The target, a bacterial EVE domain protein: MKHWLFKTEPDVFSIDDLYKAPSRIAPWEGVRNYQARNFLRDSIQKGDLILFYHSRINPLSIVGIAEVAKPGYPDHFAFDPSHKYFDPKSKPENPTWYMVDIKFKKSFPNLLRRKK

The starting design, a 77-residue minibinder: MELKVMKFENGRLVPDQEELKKMTDEELDKGKDSFIIWRDEDPEPDFESPEYRFIMGYMKTIFEYLNYLIDKMEAEQ

Folding the sequences together gives this model.
Amino acid sequence: MKHWLFKTEPDVFSIDDLYKAPSRIAPWEGVRNYQARNFLRDSIQKGDLILFYHSRINPLSIVGIAEVAKPGYPDHFAFDPSHKYFDPKSKPENPTWYMVDIKFKKSFPNLLRRKK
Amino acid sequence: MELKVMKFENGRLVPDQEELKKMTDEELDKGKDSFIIWRDEDPEPDFESPEYRFIMGYMKTIFEYLNYLIDKMEAEQ
């Protein structure tokens, strides 16, 4: 079992958004660097633990824990020309980019109901 | 349980800058594996920052402390 740091901004996808997702499971698409892609394709496993991290304001803020629900699979948004994550070099027969599904586990109680 | 380099502030776990400044490069370099995932729309991580180096070197300890702290806060509600 490995521990991963997943970085996102609160106005993009927050720990509360994950908490409120159907079954508390959400896809994590749009990774477009080869280092992280290789981790998603080759290393990450179902049940691996995730430190959920926001960096909107320095310093780094750790806000909760998630779990890998579905390990790496092709990022189908890369095939969609109308999507912000489109990459014309990625093909269904030879995908360049990968995604996972993550499941909520824990967060600080104030972050799931907080207004500030 | 206590982790001096992290503190609870504004509803989240953040590095304690005074304690982080006390760490040596050797201590920070222990966690050189980059197990970070980010989307294209998010800024690239500052891999050279002491904050990032600490978190990547002490992931298991941070995870254990985070579990403890969340469970304690839930029990106090």
């Amino acid at each position: 079992m490995k521990h991963w740091l997943f970085k996102t901004e609160p106005d993009v996808f927050s720990i509360d958004d994950l908490y409120k997702a159907p079954s508390r499971i959400a896809p994590w698409e749009g990774v477009r660097n080869y280092q992280a892609r290789n981790f998603l394709r080759d290393s990450i496993q179902k049940g691996d633990l995730i430190l959920f991290y926001h960096s909107r304001i320095n310093p780094l803020s750790i806000v909760g824990i998630a779990e890998v629900a579905k390990p790496g699979y092709p990022d189908h948004f890369a095939f969609d020309p109308s999507h912000k994550y489109f990459d014309p070099k990625s093909k269904p027969e030879n995908p360049t980019w990968y995604m996972v599904d993550i499941k909520f586990k824990k967060s600080f109680p104030n972050l799931l109901r907080r207004k500030k | 349980m206590e982790l001096k380099v992290m503190k609870f502030e504004n509803g989240r776990l953040v590095p304690d800058q005074e304690e982080l400044k006390k760490m040596t490069d050797e201590e920070l370099d222990k966690g050189k594996d980059s197990f970070i995932i980010w989307r294209d729309e998010d800024p690239e991580p500052d891999f050279e920052s002491p904050e990032y180096r600490f978190i990547m070197g002490y992931m298991k300890t941070i995870f254990e402390y985070l579990n403890y702290l969340i469970d304690k806060m839930e029990a106090e509600q």

The site centres on the target strand from His3 to Thr8. A binder loop pairs with this strand, a binder helix lies across target Leu5, Leu51, Ile65 and Phe108, and a short binder strand meets target Ile62. All structures and binding effects here come from computer prediction, with no laboratory test behind them.

Every change is in the binder, and target residues are marked as such. Each mutant is built on the template, the best design so far, and its changes are carried forward only if it outranks that template.

Would ordering p.Gly11Tyr with p.Phe35Met give a better binder? Gly11 makes a backbone hydrogen bond to target Asn110, and Phe35 rests on target Trp4 and Phe39.

No, the prediction is an equivalent binder. Tyr11 hydrogen-bonds to target Asn110, while Met35 keeps the aromatic partners and adds target Lys2. A flexible hydrophobic chain seems able to stand in for the ring.

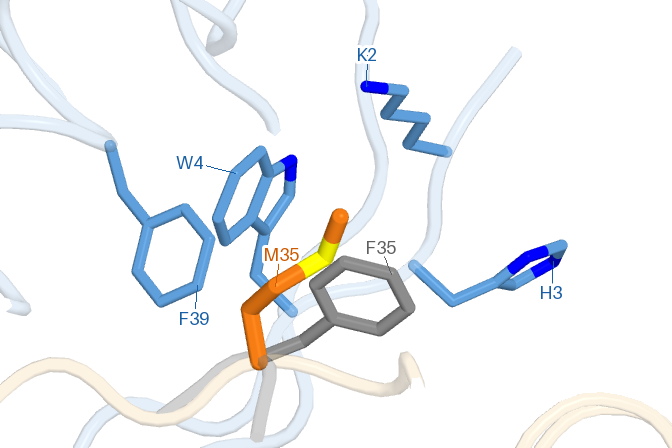
The change p.Phe35Met is shown with the old side chain gray, the new one orange, and target Lys2, Trp4 and Phe39 blue. Throughout, dashed lines are the polar contacts of just the one model drawn; a bond that most other predictions lack is treated as absent in the text.

Do p.Phe8Asp, p.Ile37Arg and p.Arg39Leu make the binder stick better? Phe8 touches target Phe108, Ile37 sits among target Phe6, Ala36 and Leu40, and Arg39 hydrogen-bonds to target Thr8.

No, predicted binding is far worse. The mutant cannot be placed reliably, so its contacts are unknown. Putting charges into hydrophobic surroundings is a plausible cause.

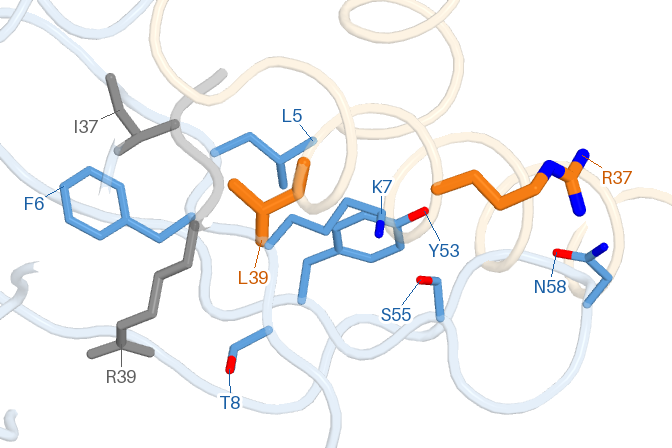
The changes p.Arg39Leu and p.Ile37Arg are laid onto the template's pose near target Phe6, Lys7 and Thr8.

Do p.Val14Phe, p.Trp38Val and p.Ile70Asn undermine what the template does well? Val14 meets target Pro59 and Ser61, Trp38 meets target Lys7 and Asn33, and Ile70 lies along target Lys106 to Phe108.

Yes, they severely undermine modelled binding. Phe14 keeps the same partners, but Val38 loses target Asn33 and Asn70 leaves target Phe108. The Asp71 salt bridge to target Lys106 also goes. Reduced nonpolar coverage may be responsible.

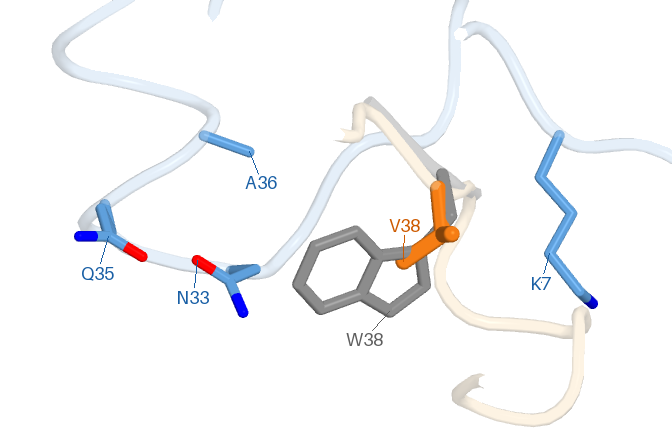
The change p.Trp38Val appears beside target Lys7 and Asn33.

Do p.Leu13Tyr and p.Glu41Asp weaken the interaction? Leu13 pairs with the backbone of target Ile62 and touches target Phe108, while Glu41 bonds to target Lys84 and Tyr85.

No, the computed interaction is essentially unaffected. Tyr13 preserves the pairing, and Asp41 retains both salt bridge and hydrogen bond. Each replacement apparently supplies the chemistry its neighbours need.

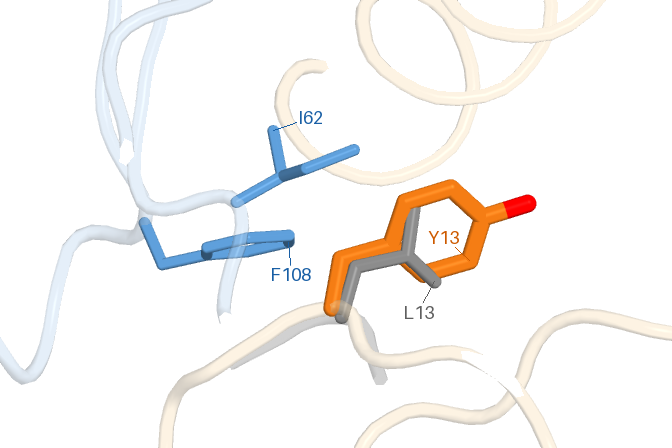
The change p.Leu13Tyr is drawn with target Ile62 and Phe108.

Would p.Pro15Trp with p.Tyr52Trp deliver a better binder? Pro15 touches target Leu60, and Tyr52 has no consistent partner on the target.

Yes, a better binder is predicted, and this mutant becomes the template. Trp15 hydrogen-bonds to target Tyr53, while Trp52 lies against target Leu5, Lys7 and Tyr53. The large indole rings probably reach surface the smaller residues miss, though their contributions cannot be separated.

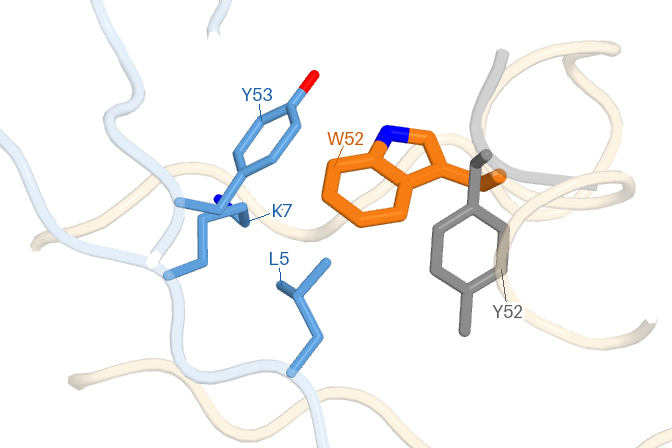
The change p.Tyr52Trp is shown among target Leu5, Lys7 and Tyr53.

Do p.Glu9Val, p.Phe63Tyr and p.Leu66Ala help the binder stick? Binder Glu9 makes no lasting contact, Phe63 covers target Leu49, Leu51 and Ile65, and Leu66 reaches target Ile65 and Phe108.

Yes, predicted binding improves, and all three changes enter the template. Val9 stays unengaged, Tyr63 keeps most of the old contacts, and Ala66 only grazes the target. Asn67 and Ile70 now reach target Ile65, so the small alanine may let the helix settle differently.

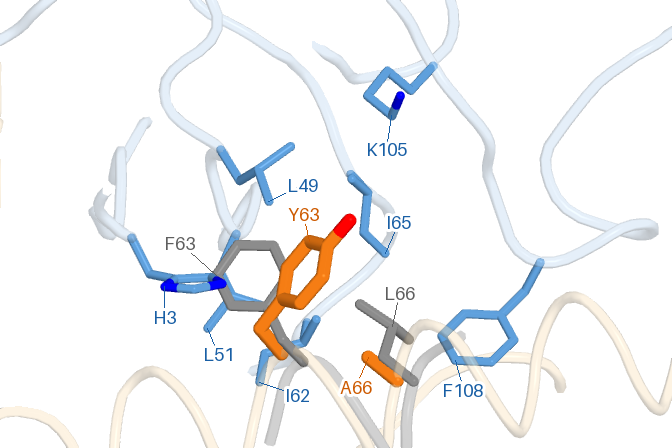
The changes p.Phe63Tyr and p.Leu66Ala appear with target Leu49, Leu51, Ile65 and Phe108.

Do p.Arg12Tyr, p.Arg39Phe and p.Trp52Asp undercut the template? Arg12 touches target Ser61, Arg39 hydrogen-bonds to target Thr8 and Glu29, and Trp52 covers target Leu5, Lys7 and Tyr53.

Yes, expected binding falls sharply. Tyr12 adds target Val63 and Leu111, but Phe39 lies on target Trp28 without the hydrogen bonds, and Asp52 disengages. The Asp42 salt bridge to target Lys7 disappears too. Both polar and nonpolar losses probably count.

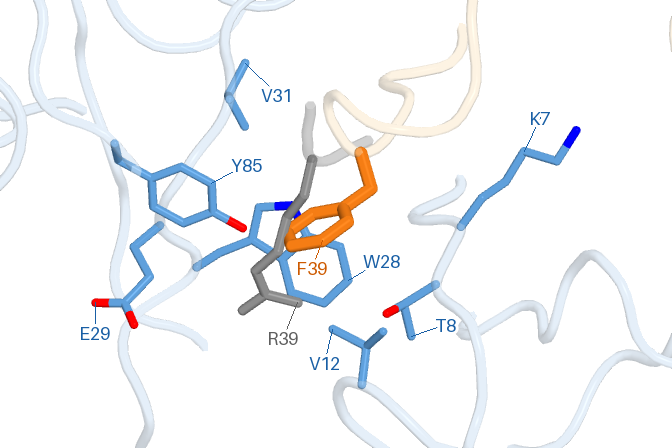
The change p.Arg39Phe is drawn near target Thr8, Val12, Trp28 and Glu29.

Do p.Ile37Val and p.Asp42Leu loosen the interaction? Ile37 nestles among target Phe6, Ala36, Leu40 and Ile44, while Asp42 bonds to target Lys7 and Ser55 but sits near the like charge of target Glu9.

Yes, the modelled interaction is far weaker. Val37 keeps its backbone pairing but falls short of target Leu40 and Ile44, and Leu42 forfeits the polar bonds. Any relief from charge repulsion seems outweighed by these losses.

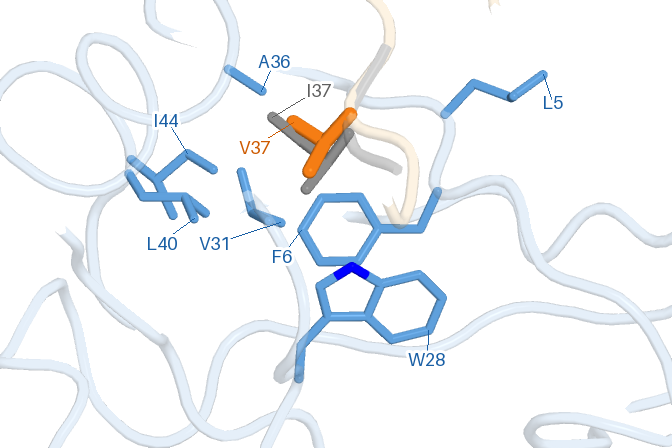
The change p.Ile37Val is shown with target Phe6, Ala36, Leu40 and Ile44.

Would ordering p.Met59Ile, p.Asn67Asp and p.Met73Gln improve on the template? Met59 spans target His3 to Leu5 and Leu51, Asn67 hydrogen-bonds to target Lys106, and Met73 touches target Phe108 and Pro109.

No, an equivalent binder is expected. Ile59 loses target Leu5 and Gln73 loses target Phe108, while Asp67 forms a salt bridge with target Lys106. The charge pair may offset the reduced packing.

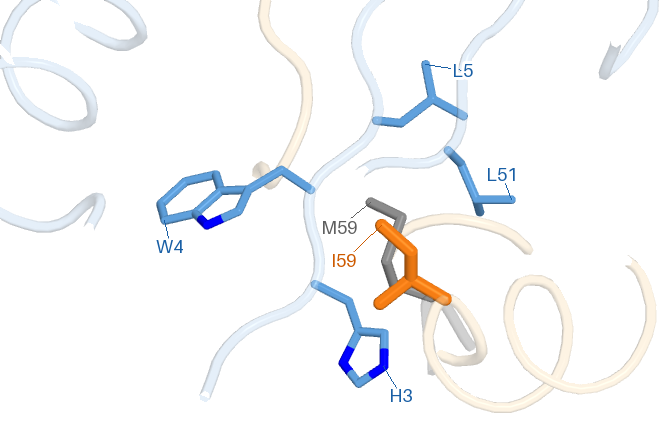
The change p.Met59Ile appears against target His3, Trp4, Leu5 and Leu51.

Does the binder hold on better with p.Gly11Asp, p.Phe35Tyr and p.Ile62Val? Gly11 only brushes the target around Leu111, Phe35 contacts target Trp4, Gln35, Ala36 and Phe39, and binder Ile62 touches target Leu51.

Yes, computed binding improves, making this mutant the template. Asp11 now rests on target Leu111, and Tyr63 gains target Ile50. Tyr35 and Val62 keep their predecessors' partners, so the contacts do not clearly explain the gain.

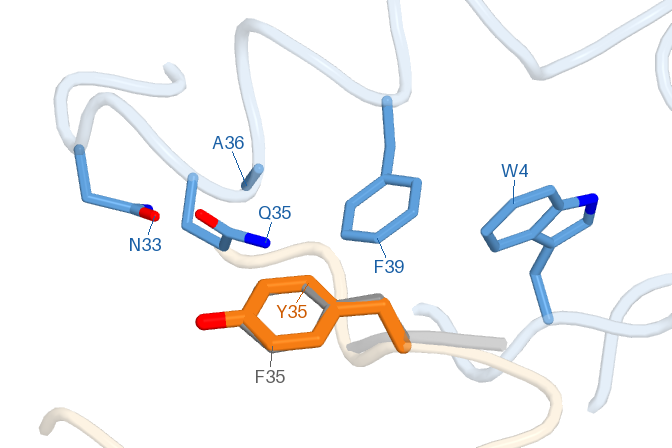
The change p.Phe35Tyr is drawn beside target Trp4, Gln35, Ala36 and Phe39.

Do p.Arg12Leu, p.Lys60Thr and p.Val62Asp undermine the template's fit? Arg12 lies over target Ser61, Val63 and Leu111, Lys60 touches target His3, and Val62 meets target Leu51.

Yes, the prediction is far worse, with no dependable bound arrangement. Placing aspartate against a leucine is a likely cost, since the charge would shed water without gaining a partner, but the other changes may contribute.

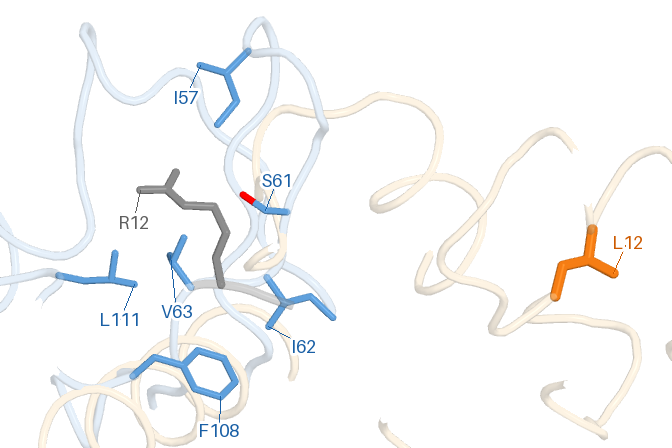
The change p.Arg12Leu is laid onto the template's pose near target Ser61, Val63 and Leu111.

Do p.Leu13Ser, p.Ser34His and p.Tyr35Val weaken the interaction? Leu13 pairs with target Ile62, Ser34 hydrogen-bonds to the backbone of target His3, and Tyr35 contacts target Trp4, Gln35, Ala36 and Phe39.

Yes, they greatly weaken it in the prediction. Ser13 loses steady contact, His34 leans on target His3, and Val35 gives up target Gln35 and Ala36. Trp15 also loses its hydrogen bond, suggesting that a bulky residue at 13 helps seat the whole binder strand.

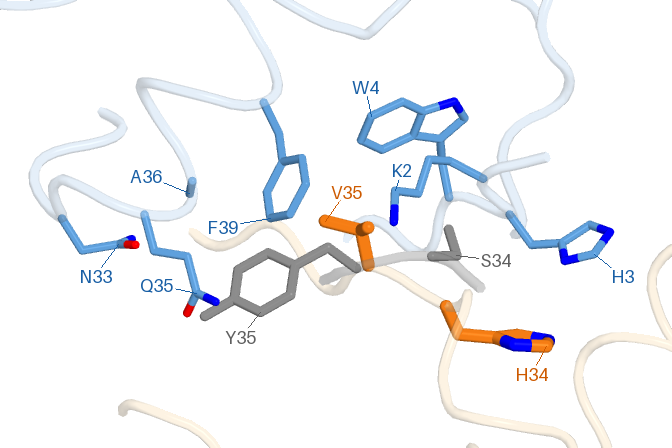
The changes p.Tyr35Val and p.Ser34His appear with target His3, Trp4 and Phe39.

Would p.Asp11Thr with p.Trp15Arg make a better binder? Asp11 touches target Leu111, and Trp15 hydrogen-bonds to target Tyr53.

No, a far worse one is predicted. Thr11 now meets target Ser61 and Arg114, Arg15 finds no stable partner, and Leu13 loses its backbone bond to target Ile62. The strand appears to shift, perhaps for want of the tryptophan.

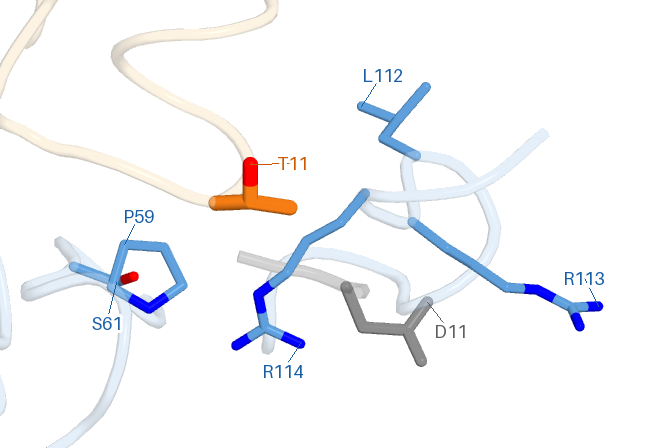
The change p.Asp11Thr is shown near target Ser61 and Arg114, with the template laid onto the mutant's pose.

Do p.Trp38Leu, p.Arg39Ile and p.Ile55Leu improve the binder's grip? Trp38 rests on target Lys7 and Asn33, Arg39 engages target Thr8, Trp28 and Glu29, and Ile55 touches target Leu5.

No, modelled binding is much worse. Leu55 keeps its partner, but Leu38 and Ile39 hardly reach the target, and Tyr35 loses its backbone bond to target Leu5. The shorter aliphatic chains probably leave the loop poorly anchored.

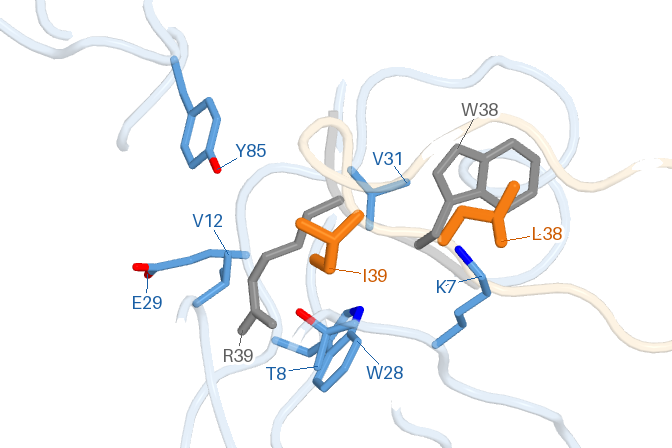
The changes p.Arg39Ile and p.Trp38Leu are drawn with target Lys7, Thr8, Trp28 and Glu29.

Do p.Ile37Tyr and p.Ile70Glu erode the template's strengths? Ile37 occupies the hydrophobic pocket by target Phe6 and pairs with target Leu5 and Lys7, while Ile70 covers target Lys106 to Phe108.

Yes, expected binding suffers badly. Tyr37 reaches target Trp28 and Val31 but loses the backbone bond to target Lys7, and Glu70 hydrogen-bonds to target Asn110. The ring may be too large to fit without disturbing the pairing.

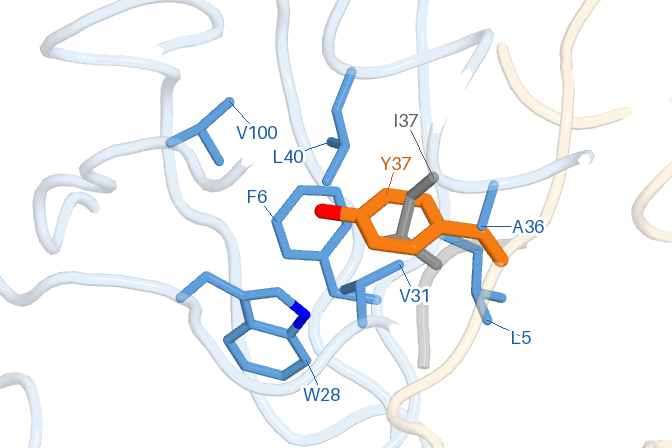
The change p.Ile37Tyr appears among target Phe6, Trp28, Val31 and Leu40.

Is the interaction weakened by p.Met6Ile, p.Tyr63Leu and p.Ile70Val? Met6 touches target Ile62, Tyr63 spans target His3, Leu49 to Leu51 and Ile65, and Ile70 follows target Lys106 to Phe108.

Yes, it is computed to be far weaker. Ile6 loses contact and Leu63 misses target Ile50 and Ile65, although Val70 keeps its partners. Each replacement has less reach or bulk, which plausibly loosens the packing.

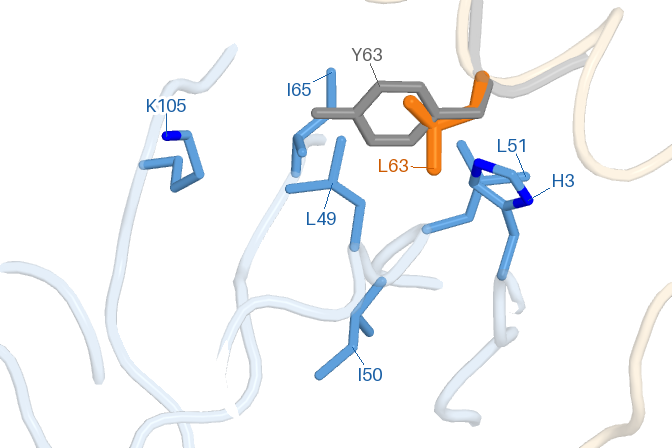
The change p.Tyr63Leu is shown against target His3, Leu49, Ile50, Leu51 and Ile65.

Would ordering p.Asp42Gly, p.Asn67Glu and p.Ile70Leu yield a better binder? Asp42 bonds to target Lys7 and Ser55, Asn67 hydrogen-bonds to target Lys106, and Ile70 sits beside that same lysine.

No, the prediction is a worse binder. Gly42 and Glu67 lose those polar bonds, while Leu70 adds target Ile65 and Glu74 gains a salt bridge to target Lys106. The gains apparently fail to cover the losses, and glycine may also slacken the loop.

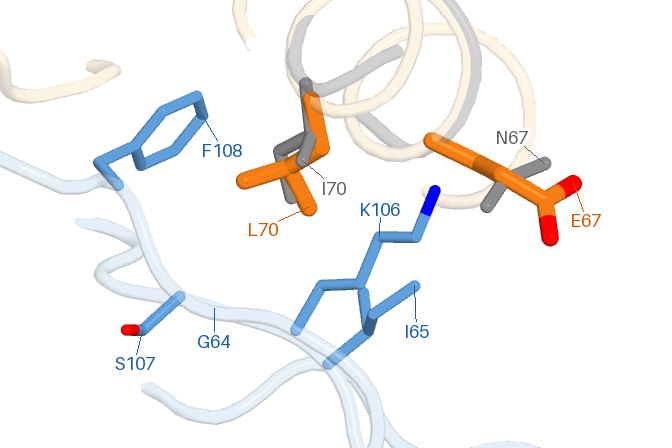
The changes p.Ile70Leu and p.Asn67Glu appear near target Ile65, Lys106 and Phe108.

Do p.Trp15Ile, p.Tyr35Glu and p.Val62Ile make the binder stick better? Trp15 bonds to target Tyr53, Tyr35 covers target Trp4, Gln35, Ala36 and Phe39, and Val62 touches target Leu51.

No, predicted binding worsens. Ile15 has no lasting partner, and Glu35 loses target Gln35 and Ala36. Binder Ile62 still meets target Leu51, so removal of the aromatic rings is the likelier cause.

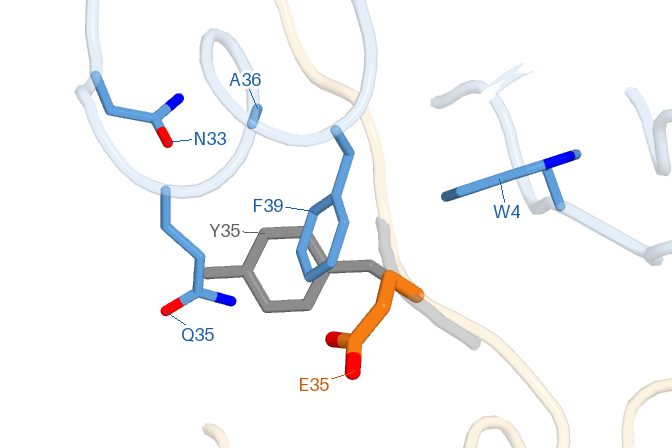
The change p.Tyr35Glu is drawn with target Trp4, Gln35, Ala36 and Phe39.

Do p.Tyr35Ser, p.Ile37Asp and p.Arg39Trp undermine what the template achieves? Tyr35 and Ile37 pair with the target strand and cover hydrophobic surface beside it, while Arg39 hydrogen-bonds to target Thr8 and Glu29.

Yes, modelled binding drops steeply. Ser35 bonds to target His3 instead, Asp37 loses its pairing with target Lys7, and Trp39 meets target Trp28 and Val31 without hydrogen bonds. Reversing the loop's pattern of nonpolar and polar residues probably mismatches it to the site.

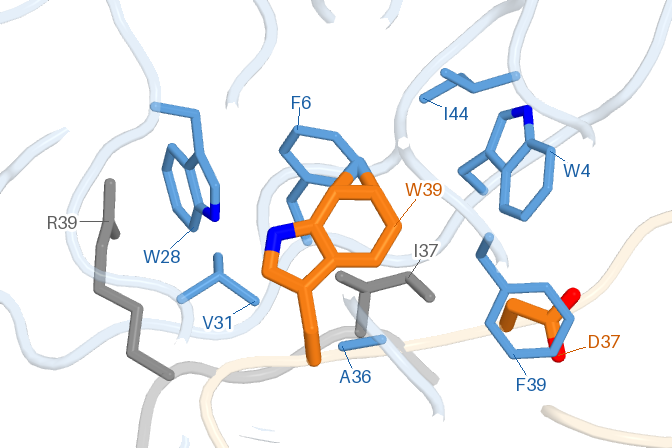
The changes p.Arg39Trp and p.Ile37Asp are shown near target Trp4, Trp28, Val31 and Phe39, with the template laid onto the mutant's pose.

The best design overall: MELKVMKFVNDRLVWDQEELKKMTDEELDKGKDSYIIWRDEDPEPDFESPEWRFIMGYMKTVYEYANYLIDKMEAEQ

It carries p.Glu9Val, p.Gly11Asp, p.Pro15Trp, p.Phe35Tyr, p.Tyr52Trp, p.Ile62Val, p.Phe63Tyr and p.Leu66Ala. Its interface is confidently modelled, and its predicted binding ranks far above that of the starting design.

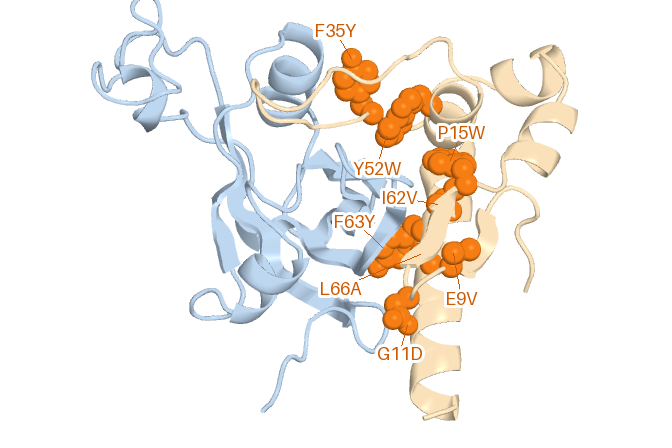
The whole complex shows the target in pale blue and the binder in pale orange, with side chains that differ from the start as orange spheres.

Because every mutant combines changes, the preferences of single positions are inferences. The predictions favor a binder loop paired with target Leu5 and Lys7. It needs a large, mostly nonpolar residue such as tyrosine at 35, isoleucine in the pocket at 37, and tryptophan at 38. Arginine at 39 supplies hydrogen bonds, and acidic residues at 41 and 42 answer target Lys84 and Lys7.

On the binder strand, they favor leucine or tyrosine at 13 and tryptophan at 15. On the helix, they favor tryptophan at 52, an aromatic ring at 63 combined with alanine at 66, and aliphatic side chains at 59, 62 and 70. They disfavor charges at 37, 52 or 62, a smaller or bulkier residue at 37, hydrophobic replacements for Arg39, and changes that pull the paired backbones apart.